Biochemist: The target, an AlpA family phage regulatory protein from Paracoccaceae, offers an acidic helix beside a strand of mixed greasy and basic residues. How does one antibody Fv satisfy both?

The target sequence: MGENPTFLNTEQVLKIIGIDFNTLWRWRKAGTFPTPIRISRKTLRWREDEILAWMESHRVQEGAAR

The starting Fv: VH: EVQLQQSGAELVRPGASVKLSCTASGFTIRRHYMHWVKQRPEQGLEWIGRISISRGKIRYAPKFQDKATITADTSSNTAYLQLSSLTSEDTAVYYCTRGMPISPHTLEYWGQGTTLTVSS VL: DIQMTQTTSSLSASLGDRVTISCRASQDIFNYLNWYQQKPDGTVKLLIYYASRLHSGVPSRFSGSGSGTDYSLTISNLEQEDIATYFCQQSFFNHPTFGGGTKLEIK

The predicted pose of the binder on its target:
């Protein structure tokens, strides 16, 4: 068995990304955001590695020397 | 366009080390997961490991923990795979790949492969 | 490690056929199932991710389906350029694993 990923709930995702629920919903609908796993009717889980990778792929380069 | 250009074929002796390179264009490797995959005709495809440069994290498959070293140089936009203590089992084609932004263990783009032959 | 099984190692079909390639995981992978095409020259491309999502630029004659442990790749209206080996891969666990591949030939 491979090592299991770390999961976040929706509230944690909103907090990490700094957006509201309606924005998250639009990004999900557009297919430009990681897909959650639905474990029940009201319960979604998100992979932490996907959320963090998604954020990093959208990092703005603003002339920083590094 | 996204491209991954790998270094040329290598012929090396058992016991030596080799360092394979993968230079990216059309994106910066700092922003993505970069993976390495081994392919032998009889053994299929095997994931070696990946590097997340921005997070400073490297993960290897257990089989490759003592065989492979993955590094990267963001100034040249190049990822590296070093293989040590080479044996005939290391004779294979090695691919570098870029993880998909929304699914970082999905291997979105692949280099052309580098053939490594370990022969006495 | 999660074993990915493609029981059919090679498959022959005629141009225009519909072909289905199967892949089974040793446990649930929650639709984290990807399909790759490797041409005879060694070129590898992502076709399908998340079981059924078509990667950008991939012809619509390719489709993926399945859930749980059982997944399939379907190629409709088979074309000459589809001569390749097809690999499934689970990407749910932190140690991704591949099926053994299915070689597709045109007769």
């Amino acid at each position: 068995m491979g090592e299991n990923p770390t999961f976040l709930n929706t509230e944690q995702v909103l907090k990490i990304i700094g957006i509201d629920f309606n924005t998250l919903w639009r990004w999900r609908k557009a297919g430009t955001f990681p897909t959650p796993i639905r474990i029940s009717r009201k319960t979604l889980r998100w992979r932490e590695d996907e959320i963090l990778a998604w954020m990093e792929s959208h990092r703005v380069q603003e002339g920083a020397a590094r | 366009e996204v491209q991954l250009q790998q270094s040329g074929a290598e012929l090396v002796r058992p016991g030596a080390s080799v360092k394979l390179s993968c230079t990216a264009s059309g994106f910066t490797i700092r922003r993505h997961y970069m993976h390495w995959v081994k392919q032998r005709p009889e053994q299929g495809l095997e994931w070696i490991g990946r590097i997340s440069i921005s997070r400073g994290k490297i993960r290897y498959a257990p089989k490759f923990q003592d065989k492979a070293t993955i590094t990267a140089d963001t100034s040249s936009n190049t990822a590296y795979l070093q293989l040590s203590s080479l044996t005939s089992e290391d004779t294979a084609v090695y691919y570098c790949t870029r993880g998909m932004p929304i699914s970082p263990h999905t291997l979105e783009y692949w280099g052309q492969g580098t053939t490594l032959t370990v022969s006495s | 490690d999660i074993q990915m099984t493609q029981t059919t190692s090679s498959l022959s079909a005629s141009l225009g056929d519909r072909v289905t390639i199967s892949c089974r995981a040793s446990q649930d992978i929650f639709n984290y199932l990807n399909w790759y095409q490797q041409k005879p020259d060694g070129t590898v491309k992502l076709l399908i991710y998340y079981a059924s999502r078509l990667h950008s630029g991939v012809p619509s004659r390719f489709s993926g389906s399945g859930s749980g442990t059982d997944y399939s790749l379907t190629i409709s209206n088979l074309e000459q350029e589809d001569i390749a080996t097809y690999f499934c891969q689970q990407s749910f666990f932190n140690h991704p694993t591949f099926g053994g591949g299915t070689k597709l030939e045109i007769k």

Structural biologist: It begins with heavy loops over the helix and light loops along the strand and N-terminus. Every structure and outcome here is predicted from modeled complexes, not measured. Numbering is sequential along each chain, and residues without a heavy or light label are the target's.

Biochemist: In the first trial, can heavy T28M+S54T be expected to benefit binding?

Structural biologist: No, it is predicted to be inconsequential. Methionine turns a glancing contact with Q61 into packing, and threonine adds a hydrogen bond to E56, which serine only lay against. These contacts seem to buy little, and the start remains the incumbent.

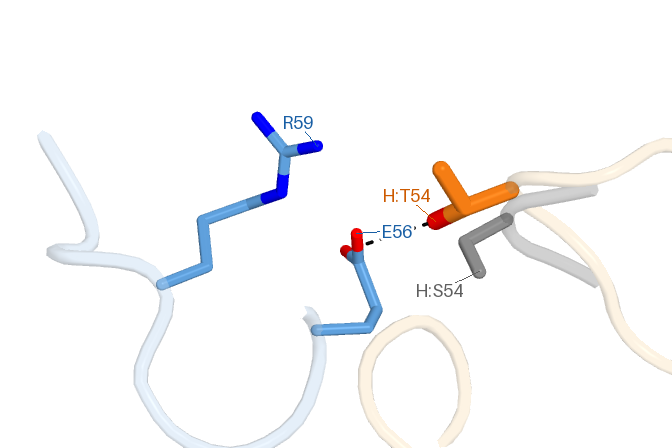
Heavy S54T near target E56 and R59, with old side chains gray, new ones orange and target residues blue. In every panel, a dashed line is a polar contact in that particular model; the text counts only contacts that most of the models share.

Biochemist: What does heavy S54T+S103A with light Y32R+S91Q do to the complex's modeled strength?

Structural biologist: Nothing notable, so none is kept. Light R32 replaces tyrosine's hydrogen bond to E50 with a salt bridge and reaches the T35 backbone, but stops packing on R47, perhaps an even trade. The other three leave their contacts much as before.

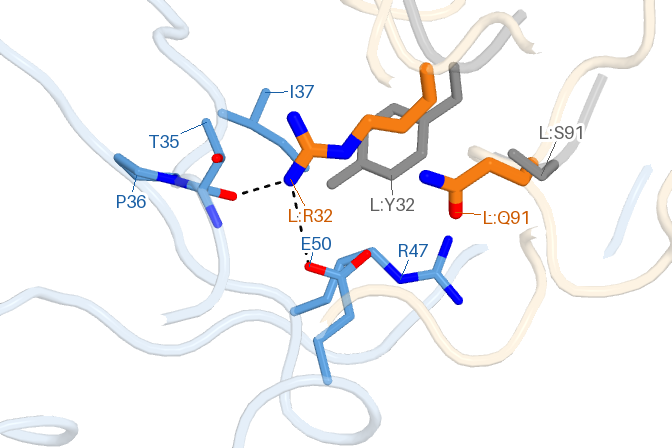
Light Y32R+S91Q with target T35, I37, R47 and E50.

Biochemist: What would you expect from heavy Y33F+P104Y+H105Y with light Y32S?

Structural biologist: Probably much stronger binding, and this becomes the incumbent. Heavy Y105 packs on R47 and hydrogen-bonds to D49, both of which histidine only grazed. Heavy Y104 offers E50 a backbone hydrogen bond, which proline cannot donate, and heavy F33 covers D49 as well as A53. Light S32 surrenders tyrosine's hold on R47 and E50, possibly making room. The pose shifts, and no single mutation can be credited.

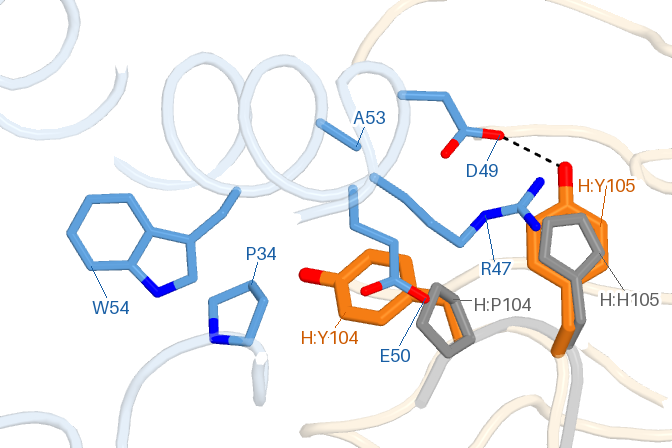
Heavy P104Y+H105Y near target R47, D49 and E50, with the old binder laid onto the new pose.

Biochemist: Summarize the predicted consequence of heavy R31N+Y104D with light Q27L+F92E.

Structural biologist: Greatly reduced binding, with no dependable pose; the incumbent stays. In it, light F92 lies against F7, I37 and I39, and heavy Y104 against E50. Putting one carboxylate in a greasy patch and another beside a glutamate is plausibly costly.

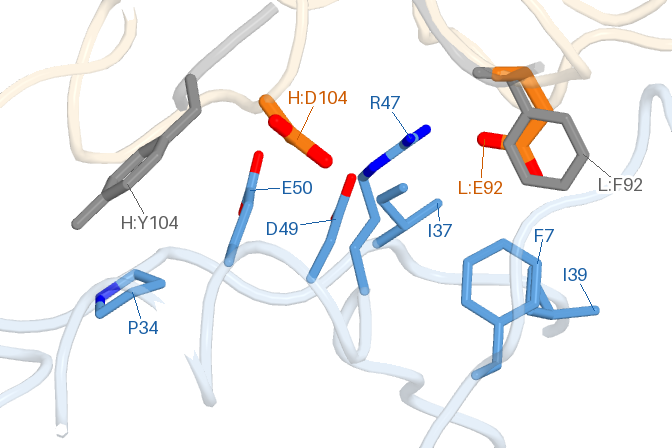
Light F92E and heavy Y104D on the earlier pose, near target F7, I37, I39 and E50.

Biochemist: Good or bad for predicted binding: heavy R31L+S54G with light S32G+Y50W?

Structural biologist: Very bad, and discarded. The model finds no convincing placement. Leucine and glycine lack the polar groups with which heavy R31 bonds to S57 and H58, and heavy S54 to the A53 backbone. Tryptophan may also spoil light Y50's bond to the R38 backbone.

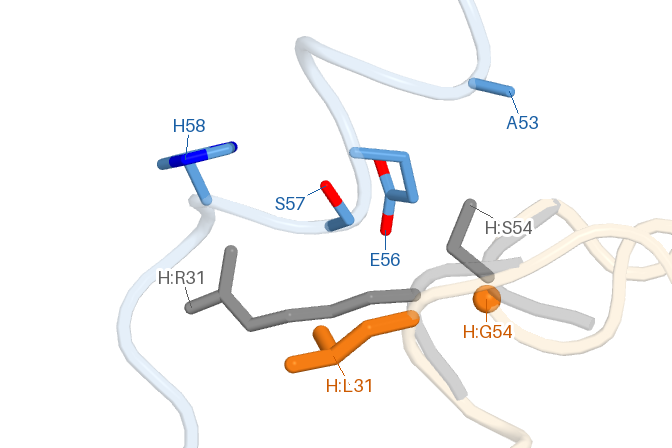
Heavy R31L+S54G on the earlier pose, beside target A53, E56, S57 and H58.

Biochemist: Rate heavy R50Q+S54D: helps, hurts or neutral?

Structural biologist: It hurts predicted binding badly, leaving the pose uncertain and the incumbent in place. Heavy R50 loses the charge that pairs with D49, while heavy D54 would put an acid next to E56. Both plausibly suit an acidic helix poorly.

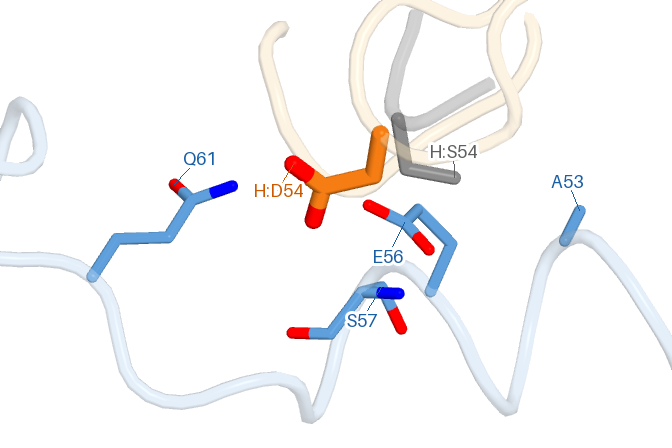
Heavy S54D on the earlier pose, beside target A53, E56 and S57.

Biochemist: Can light Q27L+F92M be regarded as beneficial?

Structural biologist: No, it is predicted to be highly detrimental, and is dropped. Methionine still touches F7 and I37, but loses I39 and the backbone bond to R47, while neighboring light F93 and N94 lose contacts with N4 and E3. Light Q27 only brushed M1, so I suspect the missing ring, which may brace the loop.

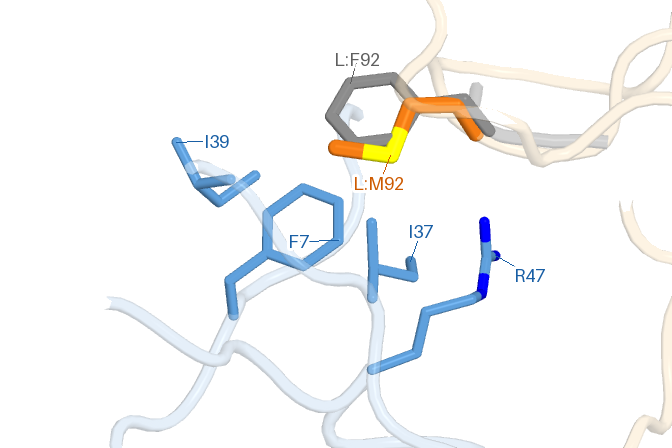
Light F92M among target F7, I37, I39 and R47.

Biochemist: What does heavy M100L+I102T do to the strength of the complex?

Structural biologist: It strengthens it in the prediction, giving a new incumbent. Threonine keeps isoleucine's packing on G31 and backbone bond to T35, and heavy position 100 has no lasting contact either way. Elsewhere, heavy R59 gains a salt bridge to D49 as heavy R30 releases Q61. The mutated residues' own contacts don't explain the gain.

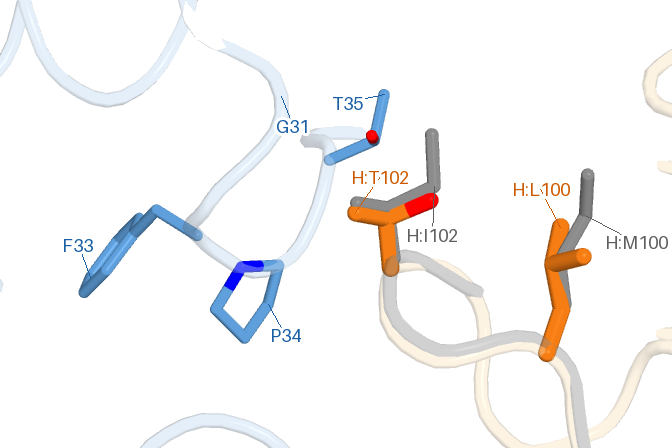
Heavy M100L+I102T near target G31, F33, P34 and T35.

Biochemist: What effect, if any, do you expect from heavy R31N+G99P with light H55Q+P96L?

Structural biologist: Probably stronger binding, so all four join the incumbent. Heavy N31 still rests on S57 but lacks arginine's bond to its backbone. The other three make no stable target contact before or after. The contacts offer no reason, though exchanging glycine and prolines might reshape the loops.

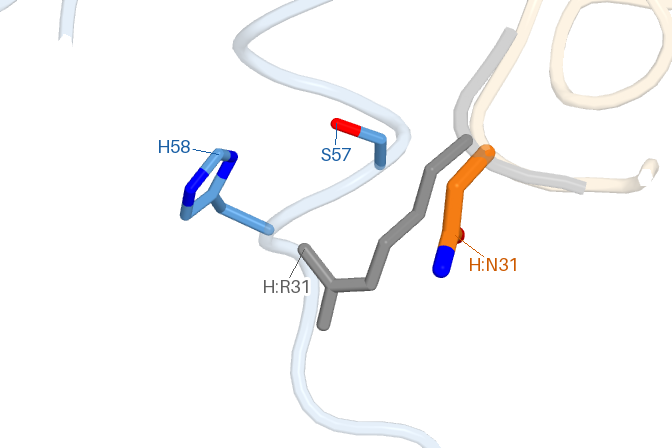
Heavy R31N beside target S57 and H58.

Biochemist: Summarize the binding consequence of heavy T102I with light N94S.

Structural biologist: Sharply reduced predicted binding, so neither is kept. Isoleucine actually adds contacts with T32 and T35. Serine retains the backbone bond to E3, but loses asparagine's packing on E3 and P5 and its hydrogen bonds to R47 and the N4 backbone. The shorter side chain probably cannot span that gap.

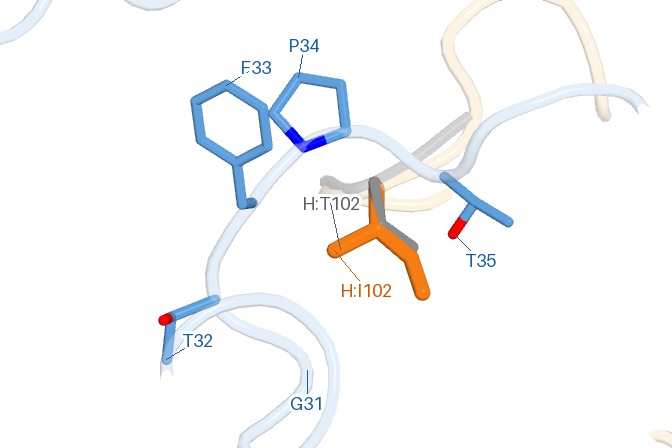
Heavy T102I with target T32, F33 and T35.

Biochemist: Good or bad for binding: heavy F33Y with light N94S?

Structural biologist: Bad, by prediction, and the incumbent holds. The tyrosine hydroxyl adds hydrogen bonds to D49, but light S94 again lets go of N4, P5 and R47. Two losses sharing that serine point toward the asparagine's importance, though neither isolates it.

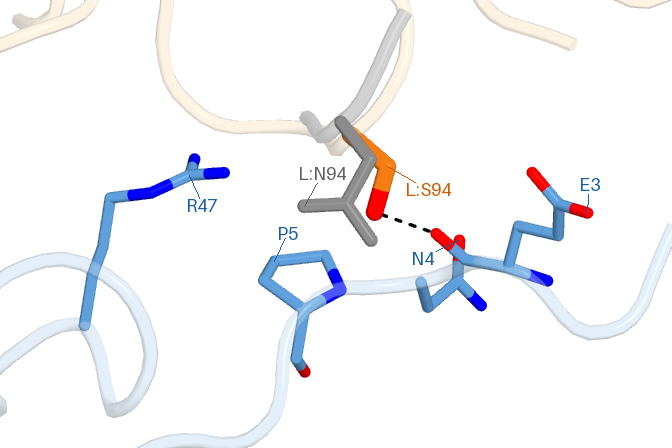
Light N94S near target E3, N4, P5 and R47.

Biochemist: Rate heavy R30I+T102S+Y105L with light F92D: helps, hurts or neutral?

Structural biologist: It is predicted to hurt severely, with no reliable pose, and is set aside. It removes heavy R30's salt bridge to E56, trims heavy T102 against F33, deletes heavy Y105's bond to D49 and puts charge into the greasy patch. Any of these could contribute.

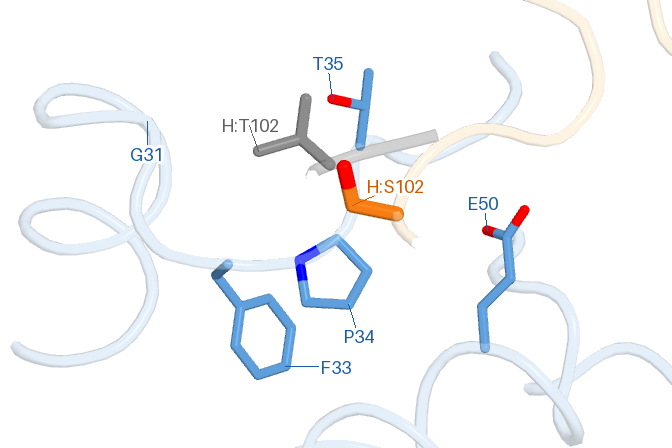
Heavy T102S near target F33, P34 and T35.

Biochemist: Can light F30Q+Y50W+R53Q+H95R be regarded as beneficial?

Structural biologist: No, it is predicted to be very detrimental, and the incumbent stands. Without a trustworthy pose, I can only note what is at risk: light F30's packing on I39, and the bonds from light Y50 and H95 to the R38 and M1 backbones. Light R53 merely skims T35.

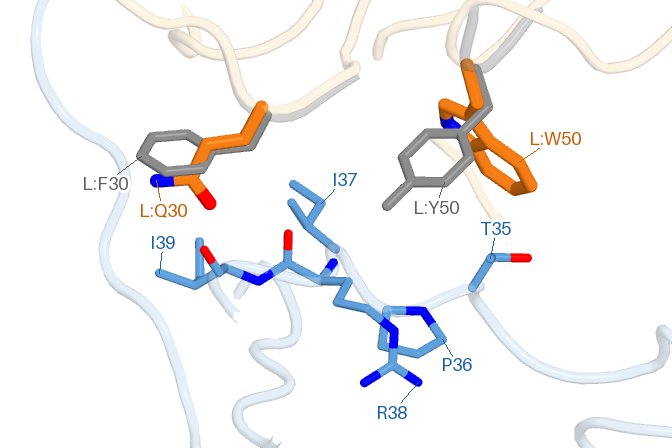
Light F30Q+Y50W on the earlier pose, along target T35, I37, R38 and I39.

Biochemist: What does light F30H+Y50R do to the modeled strength?

Structural biologist: Nothing notable, and it isn't adopted. Histidine preserves ring packing on I39 and adds a bond to its backbone. Arginine gives up the R38 bond and rests on T35. That bond therefore looks dispensable, at least in this pairing, so tryptophan's earlier trouble, if any, may be its bulk.

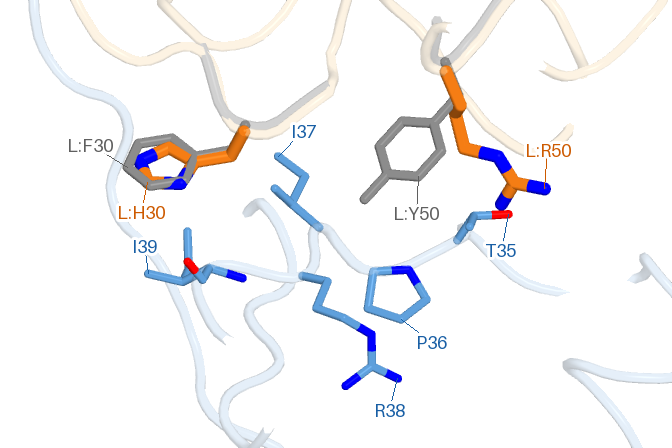
Light F30H+Y50R along target T35, R38 and I39.

Biochemist: What would you expect from heavy S54D+T102F+Y104H with light F92M?

Structural biologist: Probably far weaker binding, with no settled pose, so the incumbent is unchanged. The acid near E56 and the methionine in the greasy patch both recur from earlier losses. Phenylalanine may also crowd F33, and histidine may cover E50 and A53 less well than tyrosine.

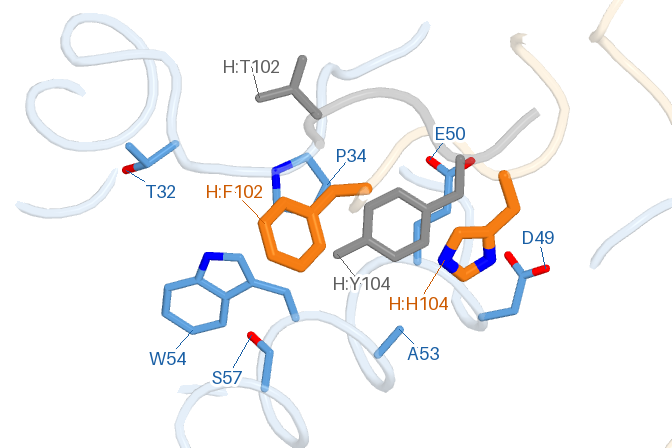
Heavy T102F+Y104H near target P34, E50 and A53.

Biochemist: Which design comes out best overall?

Structural biologist: The one carrying heavy R31N+Y33F+G99P+M100L+I102T+P104Y+H105Y and light Y32S+H55Q+P96L. It is predicted to bind far better than the start, with a confidently modeled interface.

Its sequence: VH: EVQLQQSGAELVRPGASVKLSCTASGFTIRNHFMHWVKQRPEQGLEWIGRISISRGKIRYAPKFQDKATITADTSSNTAYLQLSSLTSEDTAVYYCTRPLPTSYYTLEYWGQGTTLTVSS VL: DIQMTQTTSSLSASLGDRVTISCRASQDIFNSLNWYQQKPDGTVKLLIYYASRLQSGVPSRFSGSGSGTDYSLTISNLEQEDIATYFCQQSFFNHLTFGGGTKLEIK

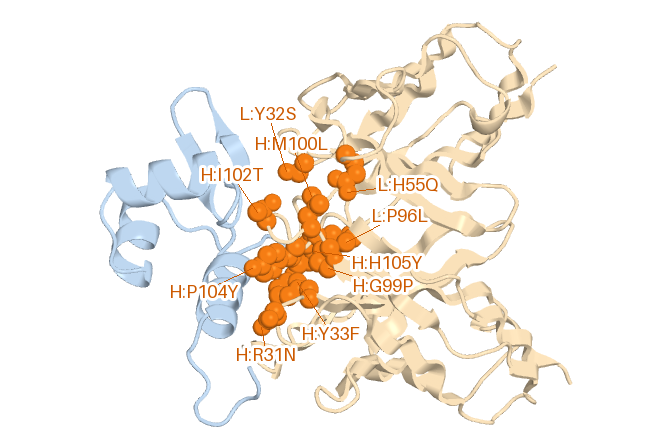
The whole final complex, target pale blue and binder pale orange, with side chains that differ from the start as orange spheres.

Biochemist: So what does this target want from a binder?

Structural biologist: On the helix, the predictions favor aromatics backed by positive charge: heavy F33, Y104 and Y105 over D49, E50 and A53, with heavy R50 and R30 pairing with D49 and E56. They favor threonine at heavy 102, whose backbone bonds to T35, and a small neutral residue at heavy 54.

On the light side, they favor phenylalanine at 92 against F7, I37 and I39, asparagine at 94 linking the N-terminus to R47, and a ring at 30, with serine at 32 accompanying the heavy tyrosines.

They argue against acids facing the helix or the greasy patch, methionine at light 92, serine at light 94 and, more tentatively, tryptophan at light 50. Since mutations came in groups, each preference is an inference, and extra hydrogen bonds alone do not guarantee a better prediction.